The target is a bacterial metalloprotease of the matrixin family.

Target sequence: DKNQATIYIATRDSELVSAYKQAISNWNATGAFVLQTTDNPNADIIAKDYSDAKTQAAGVAETERNALTNRISKVTVKLNTFYLKNKQFGYDHTRIVNTAEHELGHALGLGHNDQQHSVMQSKGSHYGIQEVDIQTL

Starting minibinder sequence: MTYSVEVDEERKRIELSNDNRTFTLRFRPIEEKVPEDSIPPGLPEGAIALAYDEDGTLQLFLGGDDLPRFEVEPSDSDREELREFVEEFRESQQ

Folding the sequences together gives this model.
């Protein structure tokens, strides 16, 4: 069934692990999708971190597609510690969770939504999951 | 300790200073598209961030919705002193 996926948390940064776990819990609490955490690295979603000062992305979702069917086979979501762990940018736990929820939203197939209060707004990381995000699934 | 960042876009100069030191540095704006399926970082309006990238290039970030970024190039003679300045600046923001 397309309303569930496995997810492997591949970061060892304790704050990012906490943020990913909270984001997974928050998506699961919606009732619209089930994210099943696994210790198996061959999961549908890989949740990791990276550090890259040359990109203007605090988080990103990268989709792999089956070349024959063009269907999504795996998604890697990444949180950029260059920004998220740099106190000058002012990321608190809530904003990091919002960023993780946003990237997981991309993994679930959601695009950006700047028309409403939404976790999928394209800037700011000010909102967590909202009713509109659930309805769009 | 008081820190100041002044940007002169016409002359392509940034002045970084505190009570003890002033650097006048050339800069290049960074133009970069936001990757698909991503979210850019945010920095509050009026805030300033200074950070070295992986190549050792100093980046300056100005707060706001657009988050303007600048690569700041020190002279060879200023490089070590500027690194000390940036570390002092970062500690002052905590």
């Amino acid at each position: 069934d397309k309303n569930q996926a496995t997810i492997y948390i591949a970061t060892r940064d304790s704050e990012l692990v906490s943020a990913y776990k909270q984001a997974i819990s928050n998506w699961n609490a919606t009732g619209a999708f089930v994210l099943q955490t696994t210790d198996n690295p061959n999961a549908d979603i890989i949740a990791k971190d990276y550090s890259d000062a040359k990109t203007q992305a605090a988080g990103v979702a990268e989709t792999e597609r089956n070349a024959l069917t063009n269907r999504i086979s795996k998604v890697t979501v990444k949180l950029n510690t260059f920004y998220l762990k740099n106190k000058q940018f002012g990321y608190d736990h809530t904003r990091i969770v919002n960023t993780a929820e946003h990237e997981l939203g991309h993994a679930l197939g959601l695009g950006h939504n700047d028309q409403q209060h939404s976790v999928m707004q394209s800037k700011g990381s000010h909102y967590g999951i909202q009713e509109v995000d659930i309805q769009t699934l | 300790m008081t820190y100041s960042v002044e940007v002169d876009e016409e002359r392509k100069r940034i002045e970084l200073s505190n009570d003890n030191r002033t650097f006048t540095l050339r800069f290049r704006p960074i133009e970069e598209k936001v990757p698909e399926d991503s979210i850019p970082p945010g920095l509050p309006e009026g805030a300033i961030a200074l950070a070295y990238d992986e190549d050792g290039t100093l980046q300056l970030f100005l707060g706001g919705d657009d988050l303007p970024r600048f690569e700041v190039e020190p002279s060879d003679s200023d490089r070590e002193e500027l690194r000390e300045f940036v570390e002092e600046f970062r500690e002052s923001q905590q």

All structures and binding effects here are computed predictions that only experiments could confirm.

## Mutant 1

Q: What does L67Y do in a loop of the starting binder?

A: The modelled interface deteriorates. Leucine and tyrosine make the same backbone hydrogen bond to target Gln56, so the larger ring adds nothing evident, and the contacts leave the decline unexplained. The starting design remains the current lead.

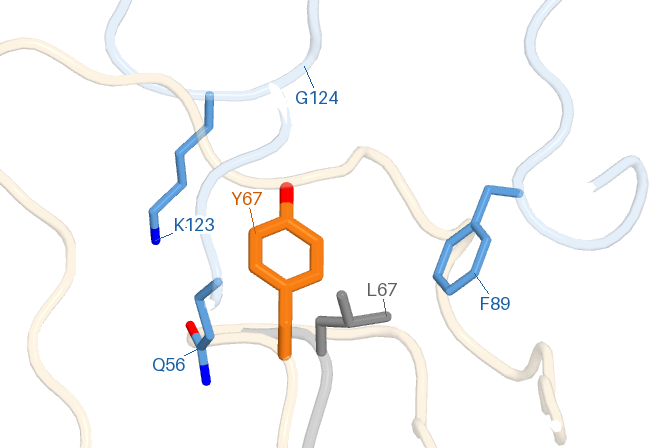
L67Y near target Gln56 and Phe89, with the old side chain gray, the new one orange and target residues blue. These views use one predicted model apiece and draw its polar contacts as dashes; the description keeps to bonds found in a majority of the models.

## Mutant 2

Q: How does the binder fare with D37E+I48T+R69N?

A: The modelled interface deteriorates, and the mutant has no reliable pose. In the current lead, loop residue Asp37 pairs its backbone with target Ala61 and rests against His106. On the binder's strands, Ile48 only grazes target Gln88, while Arg69 hydrogen-bonds to the backbone of target Ala53 and Thr55. Any of the three swaps could be responsible, and none is kept.

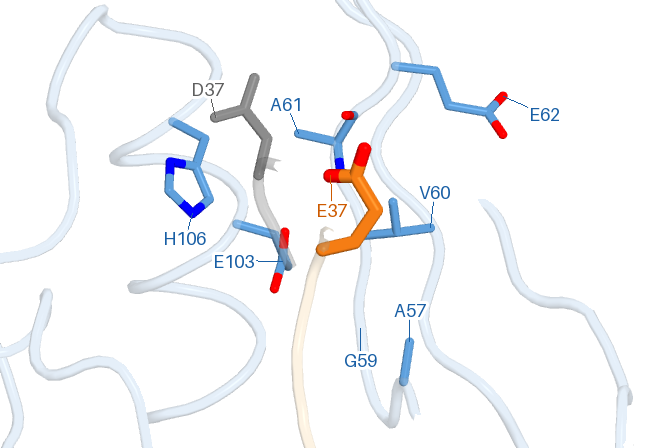
D37E laid onto the earlier design's pose, near target Val60, Ala61 and His106.

## Mutant 3

Q: What follows from G42E+Q59R?

A: The modelled interface improves. Gly42, in a binder loop, hardly reached the target. Glu42 forms a salt bridge with target Arg95, hydrogen-bonds to His126 and, through its backbone, to Tyr91, and lies against Gly124. On a binder strand, Arg59 settles against target Ala53 and Lys54, where glutamine only brushed Ala53.

Binder Asp53 loses its salt bridge to target Lys54, but the new contacts apparently outweigh that. The credit cannot be divided here, and both swaps enter the current lead.

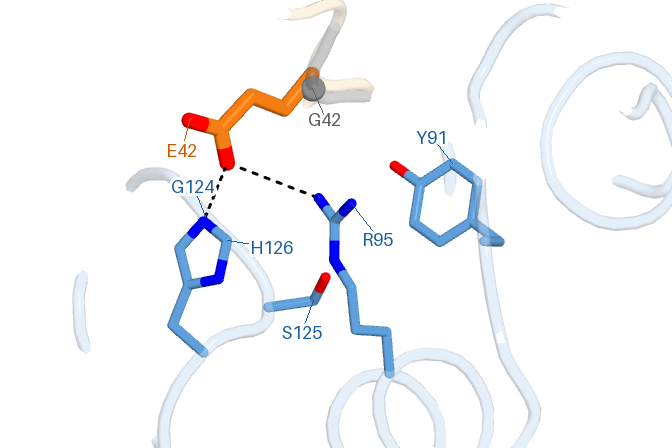
G42E among target Tyr91, Arg95, Gly124 and His126.

## Mutant 4

Q: What happens with P40L, in the binder strand that crosses the target's active site?

A: This swap improves the modelled interface. Pro40 touched only target Lys123. Leu40 keeps that contact, reaches Gln56 and forms backbone hydrogen bonds with Ser122 and Gly124. Proline has no amide hydrogen to donate and restricts the backbone, so replacing it probably lets the strand pair with this target loop. Next door, binder Pro41 trades target Gln56, Ala57 and Ala58 for Tyr91. Leu40 is carried forward.

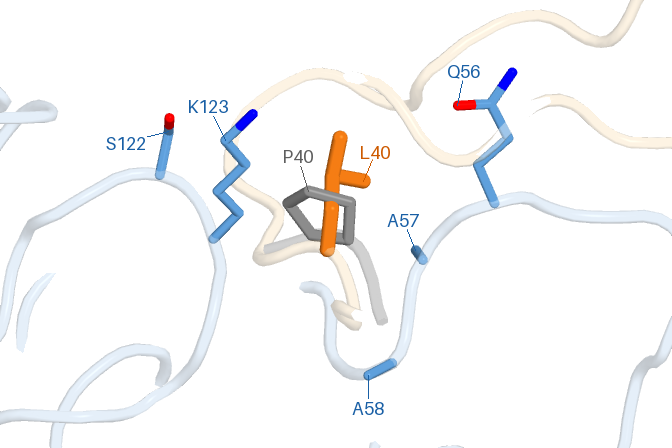
P40L with target Gln56, Ser122 and Lys123.

## Mutant 5

Q: Where do the loop swaps E32D+E42P+L43F take the design?

A: They make the modelled interface deteriorate. The shorter Asp32 scarcely reaches target Lys54 and Gln56, both of which Glu32 engaged. Pro42 lies against target Tyr91, Arg95 and Gly124 but lacks glutamate's hydrogen bond to His126. Phe43 meets target Phe89 just as leucine did. Lost polar contacts are a plausible cause, though no single swap can be blamed. The current lead stays.

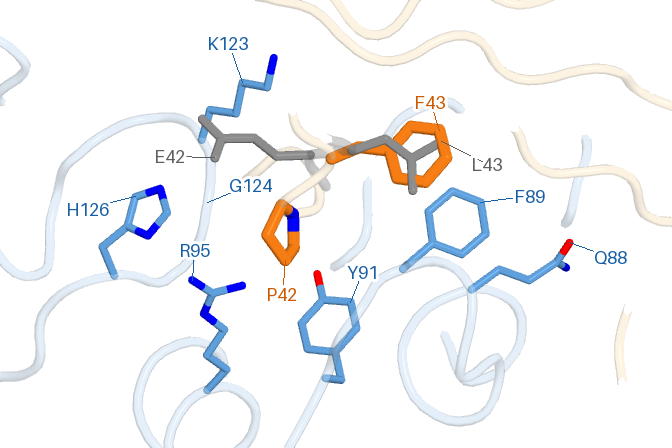
E42P+L43F near target Phe89, Tyr91, Arg95 and His126.

## Mutant 6

Q: What is the effect of I39H on the active-site strand?

A: The modelled interface deteriorates. Ile39 sits against target Gly59, His102, Lys123 and Ser125, and its backbone bonds to Ala58, Gly59 and Glu103. His39 adds hydrogen bonds to target His102 and the backbone of Gln121 and Ser125, but loses the Glu103 bond and the packing on Gly59.

Burying a polar ring may cost more than its new bonds repay, or its shape may simply fit less well. Ile39 is retained.

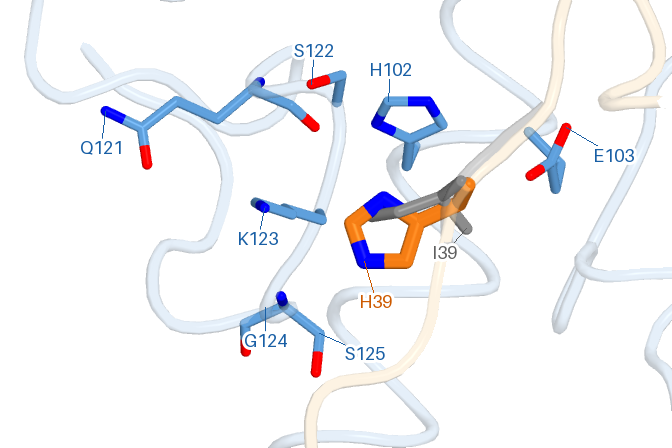
I39H beside target His102, Glu103, Gln121 and Ser125.

## Mutant 7

Q: How does P35D play out in the loop leading into that strand?

A: Here the modelled interface deteriorates. Pro35 rests on target Ala57, whereas Asp35 lies against Val60, a nonpolar partner for a charged group. Two backbone hydrogen bonds also vanish, from binder Glu32 to target Gln56 and from binder Ile39 to target Glu103. Proline's rigidity may help hold this stretch in place, and it stays.

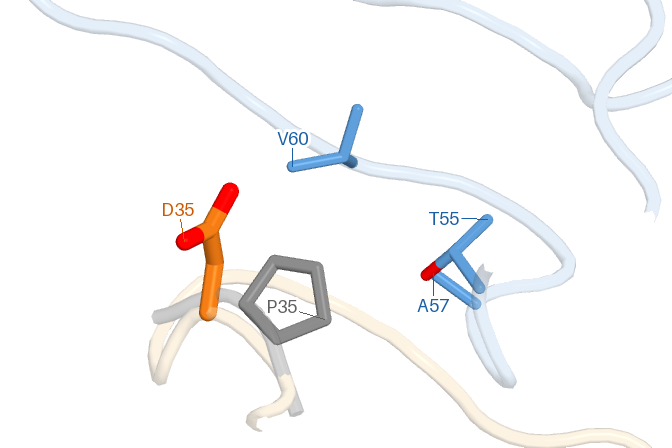
P35D near target Thr55, Ala57 and Val60.

## Mutant 8

Q: What comes of P41I, just beyond the same strand?

A: The modelled interface deteriorates sharply, leaving no dependable pose. Pro41 nestles among target Tyr83, Phe89 and Tyr91, and proline rings often stack well on aromatic faces. Isoleucine is also nonpolar, so the likely requirement is proline's compact shape or the bend it gives the chain. The swap is dropped.

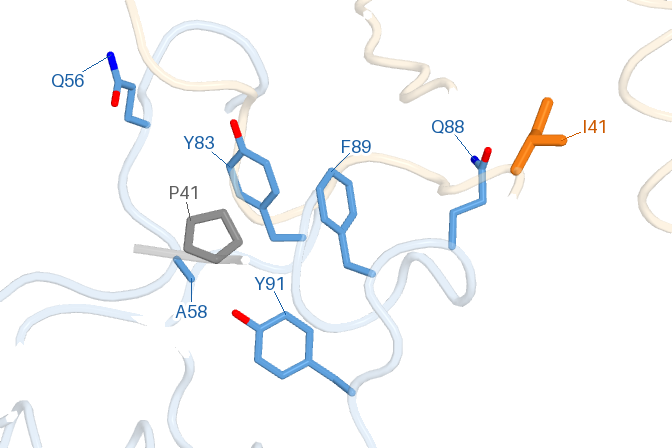
P41I laid onto the earlier design's pose, near target Tyr83, Phe89 and Tyr91.

## Mutant 9

Q: What do the strand swaps A49L+L50I+R69Q bring?

A: Together they make the modelled interface deteriorate. Leu49 adds target Phe89 to alanine's contact with Gln88, but Ile50 loses the backbone hydrogen bond that Leu50 made to Gln88. Gln69 keeps arginine's bond to target Tyr83, exchanges a bond to the Ala53 backbone for one to Thr55, and no longer leans on Gln56. The losses seem to outweigh the added packing, and all three swaps are set aside.

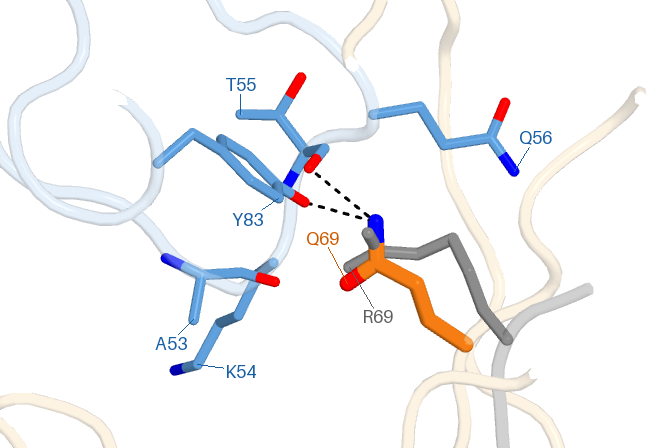
R69Q with target Ala53, Thr55, Gln56 and Tyr83.

## Mutant 10

Q: What does E42P do on its own?

A: The modelled interface deteriorates. As in mutant 5, proline touches target Tyr91, Arg95 and Gly124 while giving up Lys123 and the hydrogen bond to His126. Binder Ile39 again loses its bond to target Glu103.

This swap alone is therefore enough to cause a decline. A flexible acid plausibly suits these polar, partly basic surroundings better than a rigid ring, and Glu42 stays.

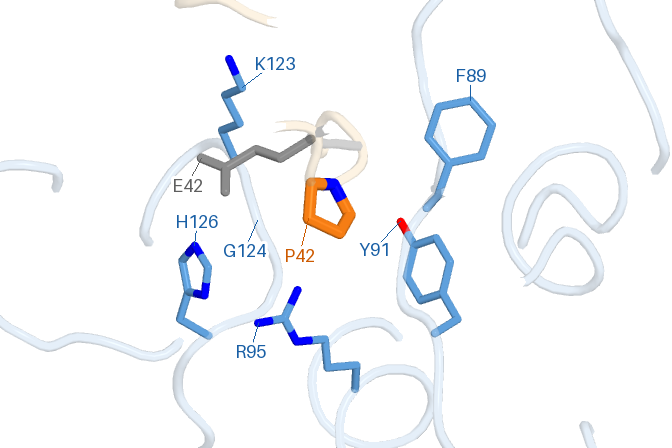
E42P among target Tyr91, Arg95, Lys123 and His126.

## Mutant 11

Q: How does the design respond to R59H?

A: Its modelled interface improves. In the current lead, the strand residue Arg59 now only skims target Ala53 and Lys54. His59 fits against Ala53 and Phe82. Target Lys54 also changes partners, leaving binder Glu32 and Asp55 for a salt bridge with binder Glu71.

A compact, mostly neutral ring probably suits Phe82 better and avoids placing a positive charge beside the lysine. His59 joins the current lead.

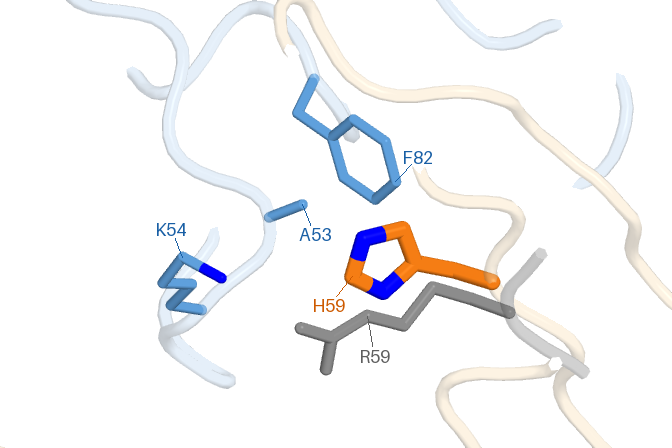
R59H with target Ala53, Lys54 and Phe82.

## Mutant 12

Q: What happens when I39L moves a single branch of the side chain?

A: The modelled interface deteriorates. Leu39 still touches target His102 and Lys123 and gains Thr99, but it loses Ser125 and the backbone bonds to Gly59 and Glu103. Binder Asp37 also lets go of target Ala61 and His106.

Since both histidine and leucine fall short, shape seems to matter beyond polarity. Isoleucine branches close to the backbone, which favors an extended strand, and it keeps its place.

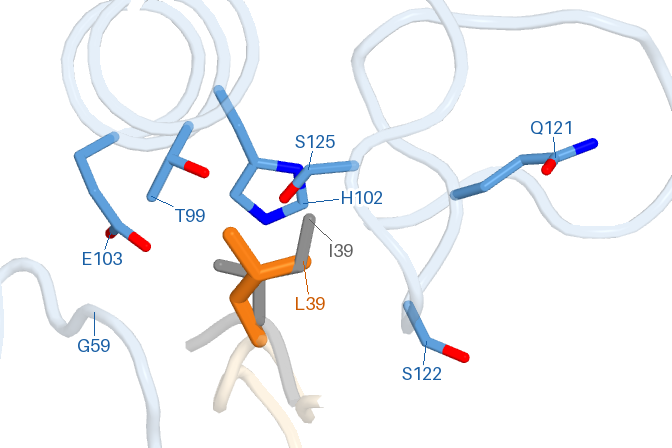
I39L near target Gly59, Thr99, His102 and Glu103.

## Mutant 13

Q: What is the result of F61I+R69L+R90V?

A: The modelled interface improves. On the binder's strands, Ile61 keeps phenylalanine's contacts with target Phe82 and Phe89 but not Tyr83, and Leu69 trades arginine's hydrogen bond to the Ala53 backbone for packing along target Lys54, Thr55 and Gln56. In the binder's helix, Val90 rests on target Gln88, which arginine barely reached.

Even polar target residues offer carbon surfaces, and smaller nonpolar side chains may cover them more snugly. No swap is tested alone, and all three pass into the current lead.

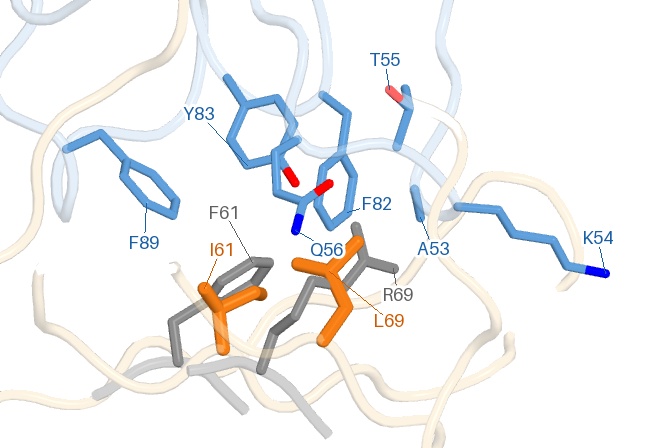
R69L+F61I with target Lys54, Thr55, Gln56, Phe82 and Phe89.

## Mutant 14

Q: How does P41L+V90E turn out?

A: The modelled interface deteriorates severely, and no trustworthy pose emerges. The swaps remove Pro41 from target Tyr83, Phe89 and Tyr91 and put a charge where Val90 met target Gln88. Mutant 8 makes the loss of proline the likelier cause, although Glu90 may contribute. Neither is adopted.

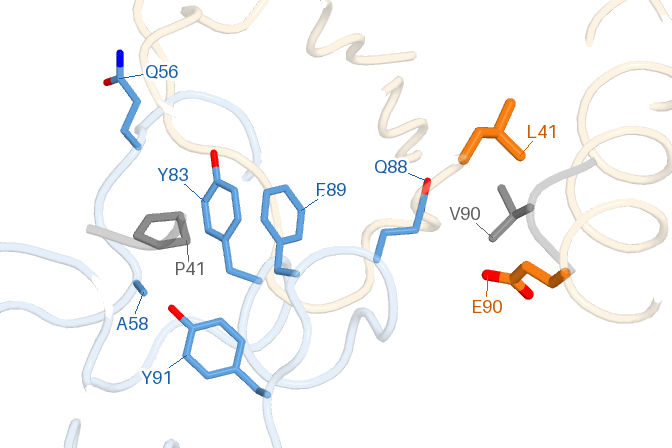
P41L+V90E laid onto the earlier design's pose, near target Tyr83, Gln88, Phe89 and Tyr91.

## Mutant 15

Q: What difference does L40Q+L69M make?

A: The modelled interface is essentially unchanged. Gln40 preserves leucine's packing and its backbone bonds to target Ser122 and Gly124, adding a hydrogen bond to Gln56. Met69 covers target Lys54, Thr55 and Gln56 just as leucine does. Unless the two effects cancel, this suggests that position 40 works mainly through its backbone. The current lead keeps both leucines.

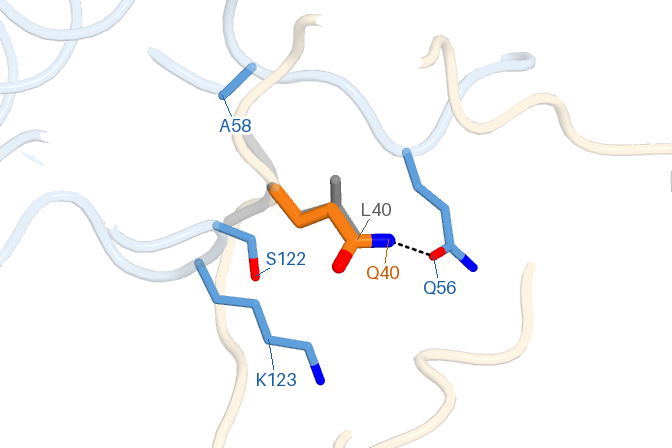
L40Q with target Gln56, Ser122 and Lys123.

## Mutant 16

Q: What does the strand swap L50I do by itself?

A: With it, the modelled interface deteriorates. Both residues make the backbone hydrogen bond to target Gln88, so the contacts offer no explanation. The result does suggest that L50I contributed to the decline of mutant 9. Leu50 stays.

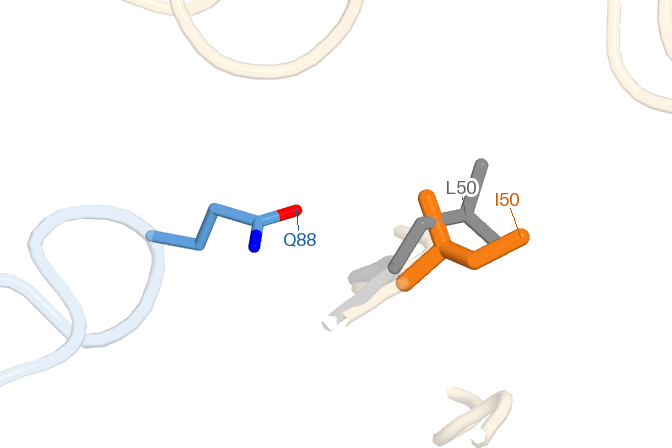
L50I beside target Gln88.

## The final design

The best design overall is mutant 13, which differs from the start by P40L+G42E+Q59H+F61I+R69L+R90V. Its modelled interface is far better than the starting one and is predicted with confidence.

Final sequence: MTYSVEVDEERKRIELSNDNRTFTLRFRPIEEKVPEDSILPELPEGAIALAYDEDGTLHLILGGDDLPLFEVEPSDSDREELREFVEEFVESQQ

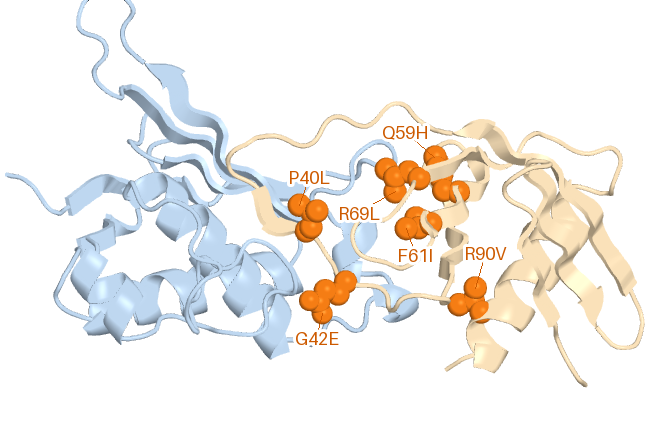
The whole final complex, with the target pale blue, the binder pale orange and side chains that differ from the start as orange spheres.

## What this target wants

The predictions favor a binder whose residues 37 to 40 run through the active site, pairing their backbone with target Ala58, Gly59 and Ala61 on one side and Ser122 and Gly124 on the other. Isoleucine is preferred at 39, against target His102. Position 40 appears to need a backbone free to hydrogen-bond, as leucine or glutamine provides. Proline is favored at 41, among target Tyr83, Phe89 and Tyr91, and glutamate at 42, reaching target His126.

Around that core, the models favor histidine at 59 against target Phe82. They also favor a set of nonpolar side chains that were introduced together: Ile61 on target Phe82 and Phe89, Leu69 along target Lys54 to Gln56, and Val90 on target Gln88.

Above all, the predictions argue against replacing Pro41. They also disfavor aspartate at 35, histidine or leucine at 39, proline at 40 or 42, isoleucine at 50 and tyrosine at 67, and they do not reward extra side-chain hydrogen bonds that come at the expense of the strand's fit.